The starting design is a 91-residue helical minibinder lying across a mostly loop-covered surface of its target, a bacterial itaconyl-CoA hydratase. All structures and binding effects here are computed, not measured.

Target: MNENTPSAEDRPFWYWEDFRDGEVHEFGATAVKADDIVRYASQFDPQPFHVDAAAAERSVFGGLVASGWHTAALAMRMMCDAYLLRSSSMGSPGVEQLKWLRPVRPGDTLRVRMTVIESRELKSKPGVGLVKSRHEVLNQHGEVVMQVDAFGMFGRRP

Starting design: QPTREDFIELAREALDAGDEEIAKAFIRTLVEGGYYRAAGPAAEENPSAALGEEIERKMRRDLAKVDEMSKEEALEFLDELEEKFREEARR

Structure prediction before any mutation:
């Protein structure tokens, strides 16, 4: 595991005001391993090309590939490590769009590039900000393997 | 199990619907899968090493071309892939 997140004493605590329109943040580093692909998919997405290397080799994928949902879970963990666990997060009302653009394979290393699309306080609920962001998951070649546009709710700075 | 022919048809349908980004995702899978199938079983921890450095560079060049294809170029490429797969099936 690559530790790009500063120690707890050095990390800022994020309120909705701290997410500024147009800012780009890059973080995380996660190695994808075959055993983890199979373990995740066996529980949550046990299609043959995610759990059976021989079947995967015969498939259109040509070899074992991670479930797209596994990639999304890894992205969520990197977000937690980078900012969510030291934030006024109040959860999310939803995902606007989620796309899986390239296969993820054993040996890939993933990171996240986050772009703040819009950050504003809700008129209907003072003290709560709505942050629309794009998270792009990148592999070791700088290629985007997954893109998610989603909303997060964060408290106001006290 | 999804087949190569399924992905060709899915890519064509996506292009017809104007969903170019989705079509290219199918095309990239077809290209990568072909390289990895030809290489045989990969080491679990590093599939790039299973291809070898020269073949991986060629694959990455091909993928970059896919990323830049117009709709017409992508449709033409799919026709070429389909013919290639038919020739492979005849052997």

The binder's N-terminus and helix 1 sit by target Phe49 and Val60. Helix 2 runs along target Val60 to Gly62 and Lys99 to Arg105, while helix 4 reaches target Arg102, His141 and Glu143. Residues belong to the binder unless marked as the target's.

## Mutant 1

Q: Is the Glu32→Asp mutant predicted to be a stronger or weaker binder than the start?

A: Stronger, and it becomes the running best. This helix 2 position keeps its salt bridge to target Arg105 and now also rests on target Pro103. The shorter acid probably fits more snugly. Elsewhere, Pro2 gains a backbone hydrogen bond with target Val60.

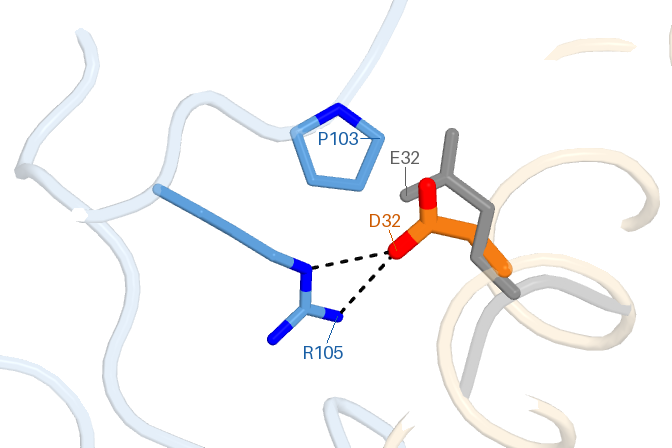
Glu32→Asp beside target Pro103 and Arg105, with the old side chain gray, the new one orange and target residues blue. The close-ups each come from a single predicted structure, whose polar contacts are dashed; a bond that most other predictions lack is treated as absent in the text.

## Mutant 2

Q: Is modelled binding worse after Tyr36→Arg, Glu44→Leu and Glu56→Met?

A: Yes, it is worse, so the swaps are dropped. Arg36 puts a positive charge near target Arg105, a plausible source of repulsion. Leu44 loses the glutamate's contact with target Ala53, and Met56 gives up a hydrogen bond to target His141.

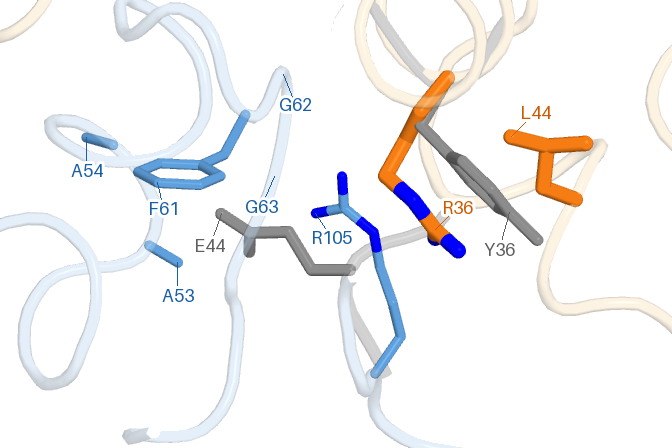
Tyr36→Arg and Glu44→Leu with target Ala53, Gly62 and Arg105.

## Mutant 3

Q: Suppose Gln1→Met and Glu44→Leu are introduced. What happens to predicted binding?

A: It increases, and both swaps are kept. Gln1 touched target Ala55; Met1 also reaches target Pro48 and Ser59. Loop residue Leu44 now meets target Leu64 as well as Ala53. Either swap may help by covering nonpolar surface.

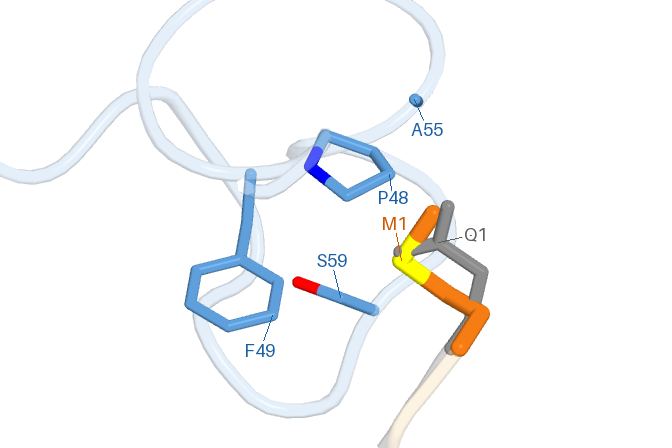
Gln1→Met with target Pro48, Ala55 and Ser59.

## Mutant 4

Q: With Arg4→Val, Ile22→Thr and Glu56→Met, does the binder retain less predicted affinity than the running best?

A: No, it holds more, and all three carry forward. Val4 in helix 1 lies against target Val60, as arginine did. Position 22 has no lasting contact either way, and Met56 loses the hydrogen bond to target His141. These contacts do not explain the gain.

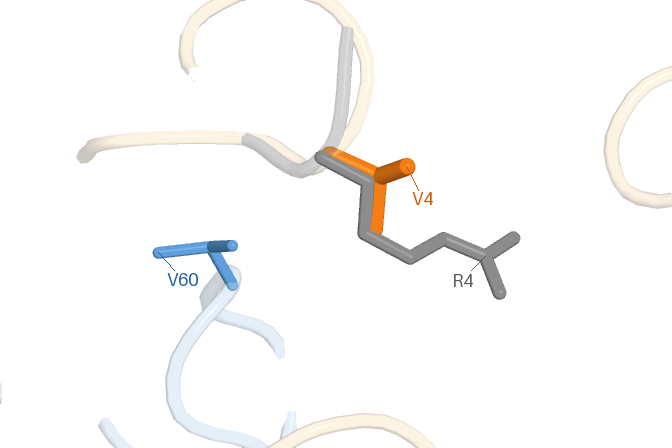
Arg4→Val beside target Val60.

## Mutant 5

Q: Do Pro2→Leu, Tyr36→Trp and Met59→Ile raise, lower or preserve computed binding?

A: They lower it sharply and are discarded. Leu2 loses proline's packing against target Phe49 and its backbone hydrogen bond with target Val60. Trp36 still meets target Arg105 and position 59 stays off the interface, making the lost proline the likeliest cause.

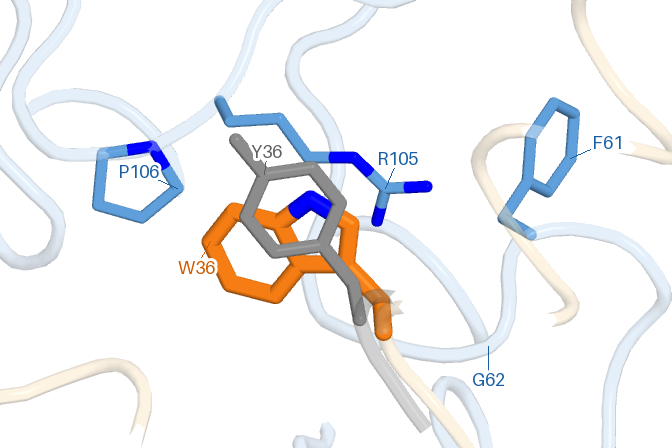
Tyr36→Trp with target Gly62 and Arg105.

## Mutant 6

Q: Which describes the Tyr36→Phe, Leu44→Pro mutant in the predictions: stronger than the running best, or weaker?

A: Neither; it is about equivalent, and the running best stands. Phe36 keeps tyrosine's contact with target Arg105. Pro44 gives up leucine's packing against target Ala34, Ala53 and Leu64, but a new backbone hydrogen bond between Glu45 and target Gly107 may compensate.

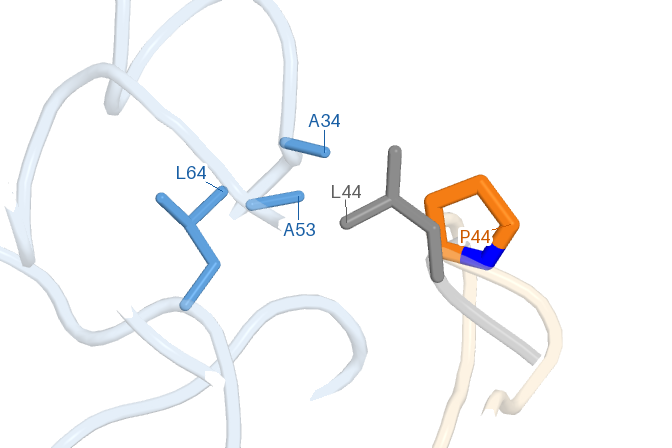
Leu44→Pro with target Ala34, Ala53 and Leu64.

## Mutant 7

Q: Is the design expected to bind worse after Leu44→Asp, Ile55→Gly and Asp67→Glu?

A: Yes, far worse, and none is kept. Asp44 holds only target Ala53 in a nonpolar patch that probably disfavors charge. Position 55 makes no steady contact, though glycine could destabilize helix 4. Glu67 preserves the salt bridge to target Arg102.

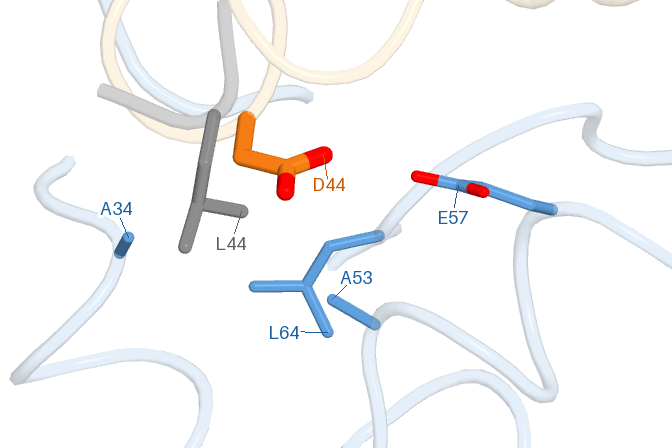
Leu44→Asp with target Ala34, Ala53, Glu57 and Leu64.

## Mutant 8

Q: What happens to modelled binding if Phe7→Tyr and Tyr36→Val go in?

A: It increases, giving a new running best. The ring at position 7 stays on target Val60. Val36 keeps target Arg105 and adds target Gly62, while Asn46 picks up target Gly107. A smaller residue at 36 may allow a closer approach, but neither swap is tested alone.

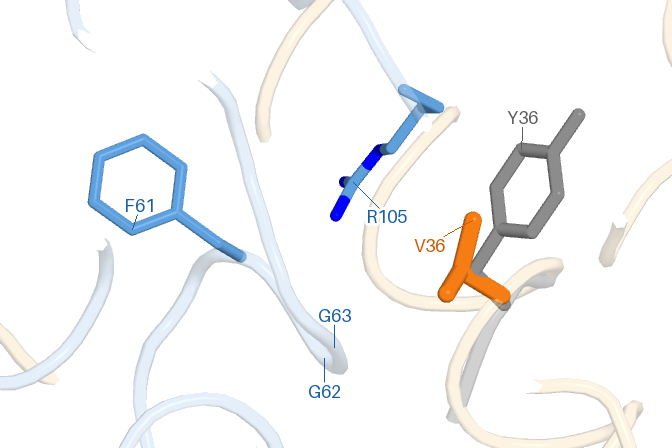
Tyr36→Val with target Gly62 and Arg105.

## Mutant 9

Q: Does a mutant with Arg28→Met, Arg37→Val and Met56→Ile retain less computed affinity?

A: Yes, much less, so it is set aside. Arg28 hydrogen-bonded to the backbone of target Leu101, and Arg37 to that of target Glu57 and Ser59. Their nonpolar replacements cannot do this, which probably loosens helix 2 from the target. Position 56 loses only a glancing contact.

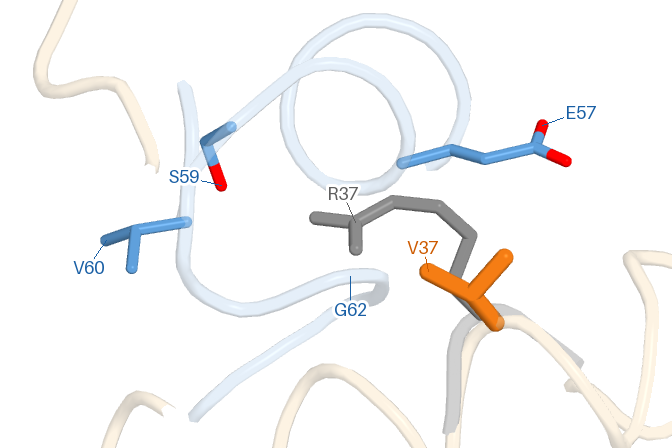
Arg37→Val with target Glu57, Ser59 and Gly62.

## Mutant 10

Q: Indicate whether Met1→Gln, Tyr7→Phe and Asp32→Glu raise, lower or preserve predicted binding.

A: They lower it greatly and are dropped. The outgoing residues touched target Pro48, Val60 and Pro103, among others. All three swaps restore starting residues, undoing parts of earlier gains, but the mutant cannot be placed reliably, so its contacts are unknown.

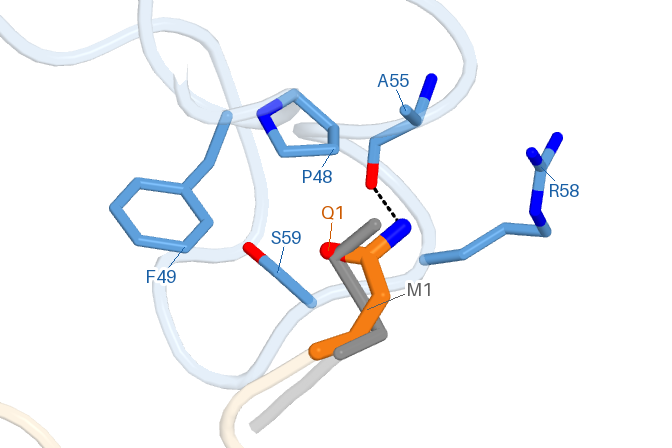
Met1→Gln with target Pro48, Ala55 and Ser59.

## Mutant 11

Q: Do Gly33→Ala and Arg37→Lys make a stronger or a weaker predicted binder?

A: A weaker one, and the running best stays. Ala33 settles against target Phe61, which glycine only brushed, but Thr29 and Leu30 lose target Val60. Lys37 keeps the charge without arginine's hydrogen bonds to the target backbone. Crowding at 33 or those missing bonds could be responsible.

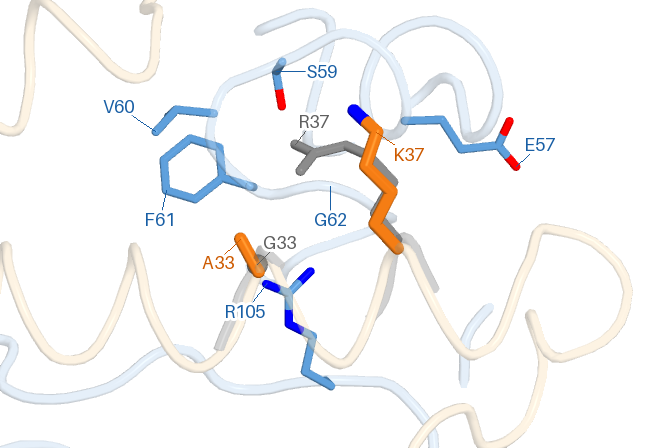
Gly33→Ala and Arg37→Lys with target Glu57, Ser59 and Phe61.

## Mutant 12

Q: Is computed binding worse after Thr3→Met and Arg37→Glu?

A: Yes, by a wide margin, so neither is kept. Position 3 only skims the target before and after. Glu37 loses the hydrogen bonds to target Glu57 and Ser59, and its negative charge is probably unwelcome near their backbone oxygens.

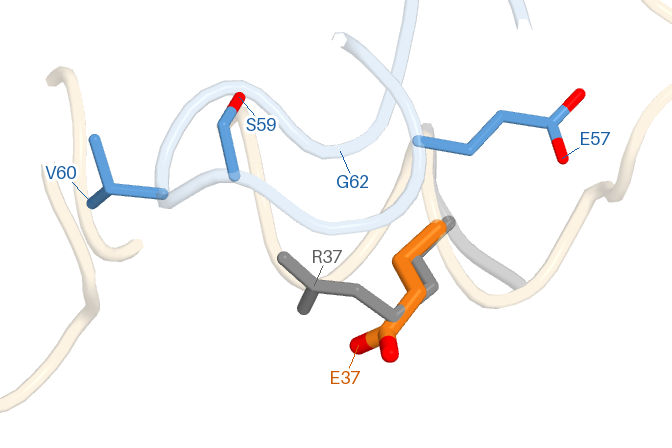
Arg37→Glu with target Glu57, Ser59 and Gly62.

## Mutant 13

Q: Suppose Asp32→Ser, Met56→Tyr and Arg60→Lys are introduced. What is binding expected to do?

A: It falls steeply, and the swaps are discarded. Serine cannot keep the salt bridge to target Arg105, and lysine may not reproduce arginine's bonds to target His141 and Glu143. Met56 hardly touched the target. With no dependable model of this complex, the cause remains uncertain.

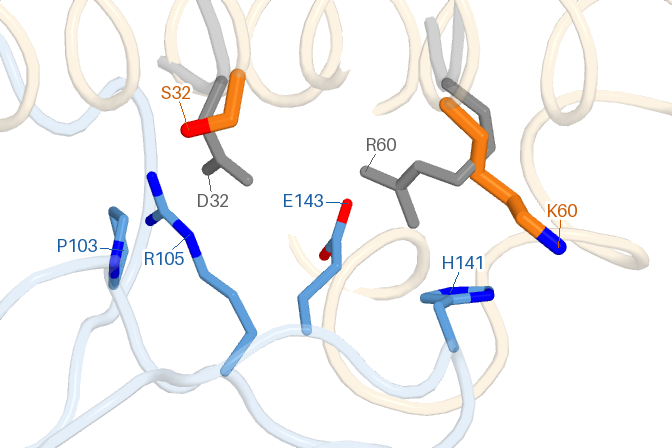
Asp32→Ser and Arg60→Lys, laid onto the earlier design's pose, with target Pro103, Arg105, His141 and Glu143.

## Mutant 14

Q: Does the Pro2→Leu, Arg28→Ala mutant retain less modelled affinity than the running best?

A: Yes, far less, and it goes no further. Leu2 again loses target Phe49 and the hydrogen bond with target Val60. Ala28 still touches target Arg102 but cannot bond to target Leu101. Either loss could matter.

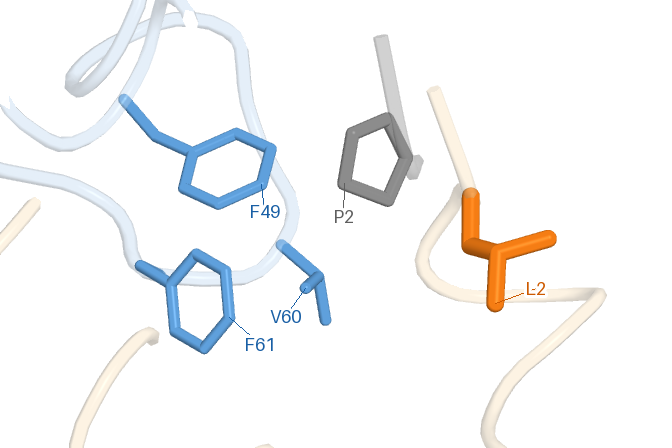
Pro2→Leu with target Phe49, Val60 and Phe61.

## Mutant 15

Q: Does Thr29→Glu raise, lower or preserve predicted binding?

A: It lowers it severely, so threonine stays. From helix 2, Thr29 nestles against target Val60, Phe61 and Pro103; glutamate merely grazes them. A longer, charged side chain seems ill suited to this nonpolar spot. Glu21 also loses its salt bridge to target Lys99.

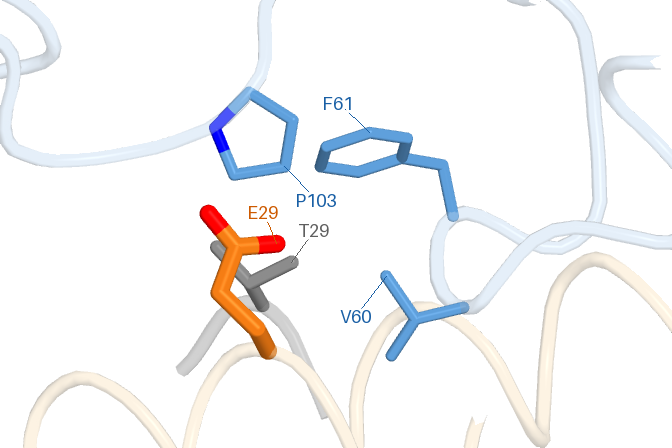
Thr29→Glu with target Val60, Phe61 and Pro103.

## Mutant 16

Q: With Pro2→Trp, Thr29→Val and Asp67→Trp, is the binder modelled as stronger or weaker?

A: Much weaker, and none carries forward. No trustworthy arrangement emerges to show new contacts. Tryptophan at 67 cannot form the salt bridge to target Arg102, and at 2 it may be too bulky beside target Phe49. The effect of valine, close to threonine in shape, cannot be separated out.

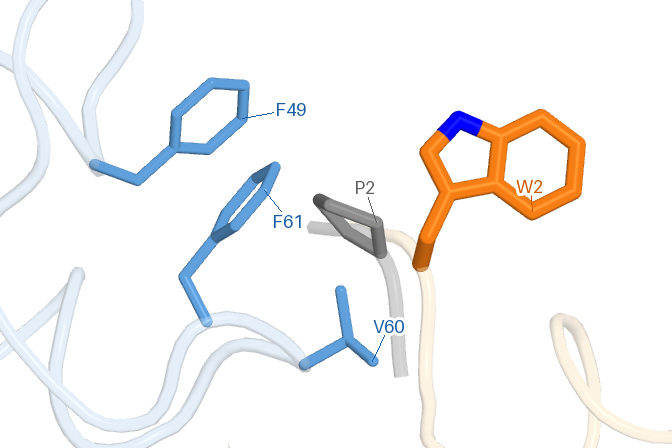
Pro2→Trp with target Phe49, Val60 and Phe61.

## Mutant 17

Q: Is predicted binding worse after Pro2→Trp and Arg28→Phe?

A: Yes, far worse, leaving the running best unchanged. Trp2 loses target Phe49 and the hydrogen bond with target Val60. Phe28 spreads over target Arg102, Pro103 and Glu143 but forfeits the bond to target Leu101. The added packing apparently cannot offset the losses.

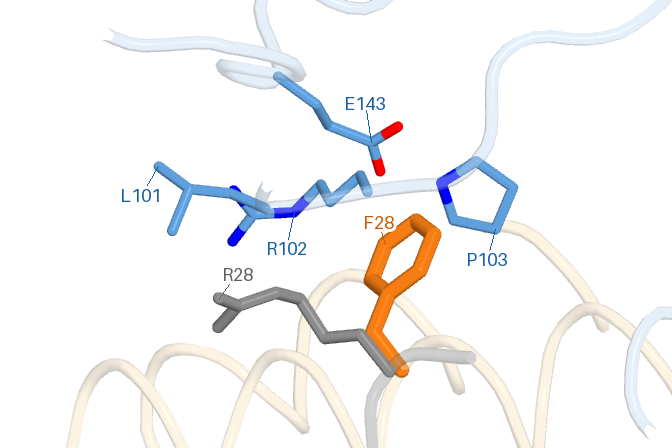
Arg28→Phe with target Leu101, Arg102, Pro103 and Glu143.

## The overall best

Mutant 8 is the best design, predicted to bind far better than the start. It carries Gln1→Met, Arg4→Val, Phe7→Tyr, Ile22→Thr, Glu32→Asp, Tyr36→Val, Glu44→Leu and Glu56→Met.

Final design: MPTVEDYIELAREALDAGDEETAKAFIRTLVDGGYVRAAGPAALENPSAALGEEIMRKMRRDLAKVDEMSKEEALEFLDELEEKFREEARR

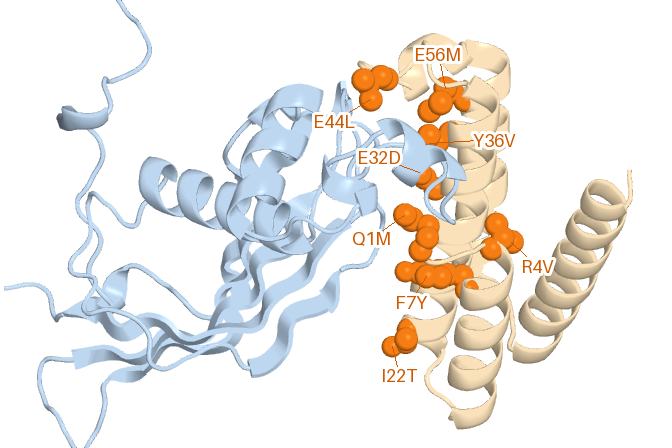
The final complex, with the target pale blue, the binder pale orange and side chains that differ from the start as orange spheres.

## What this target wants

The predictions favor uncharged packing around target Val60, supplied by Pro2, Val4, Tyr7, Thr29 and Leu30. They also favor designs with nonpolar Met1 and Leu44 on nearby patches, and compact Val36 by target Gly62.

The favored polar contacts are a short acid at 32 facing target Arg105, and arginines at 28 and 37 bonding to the target backbone. Glu21, Arg60 and Asp67 add salt bridges to target Lys99, Glu143 and Arg102, respectively.

The predictions argue against glutamate at 29, aspartate at 44, arginine at 36, and replacing Pro2, Arg28 or Arg37. Only Glu32→Asp and Thr29→Glu are tested singly; the other preferences are inferred from combined swaps.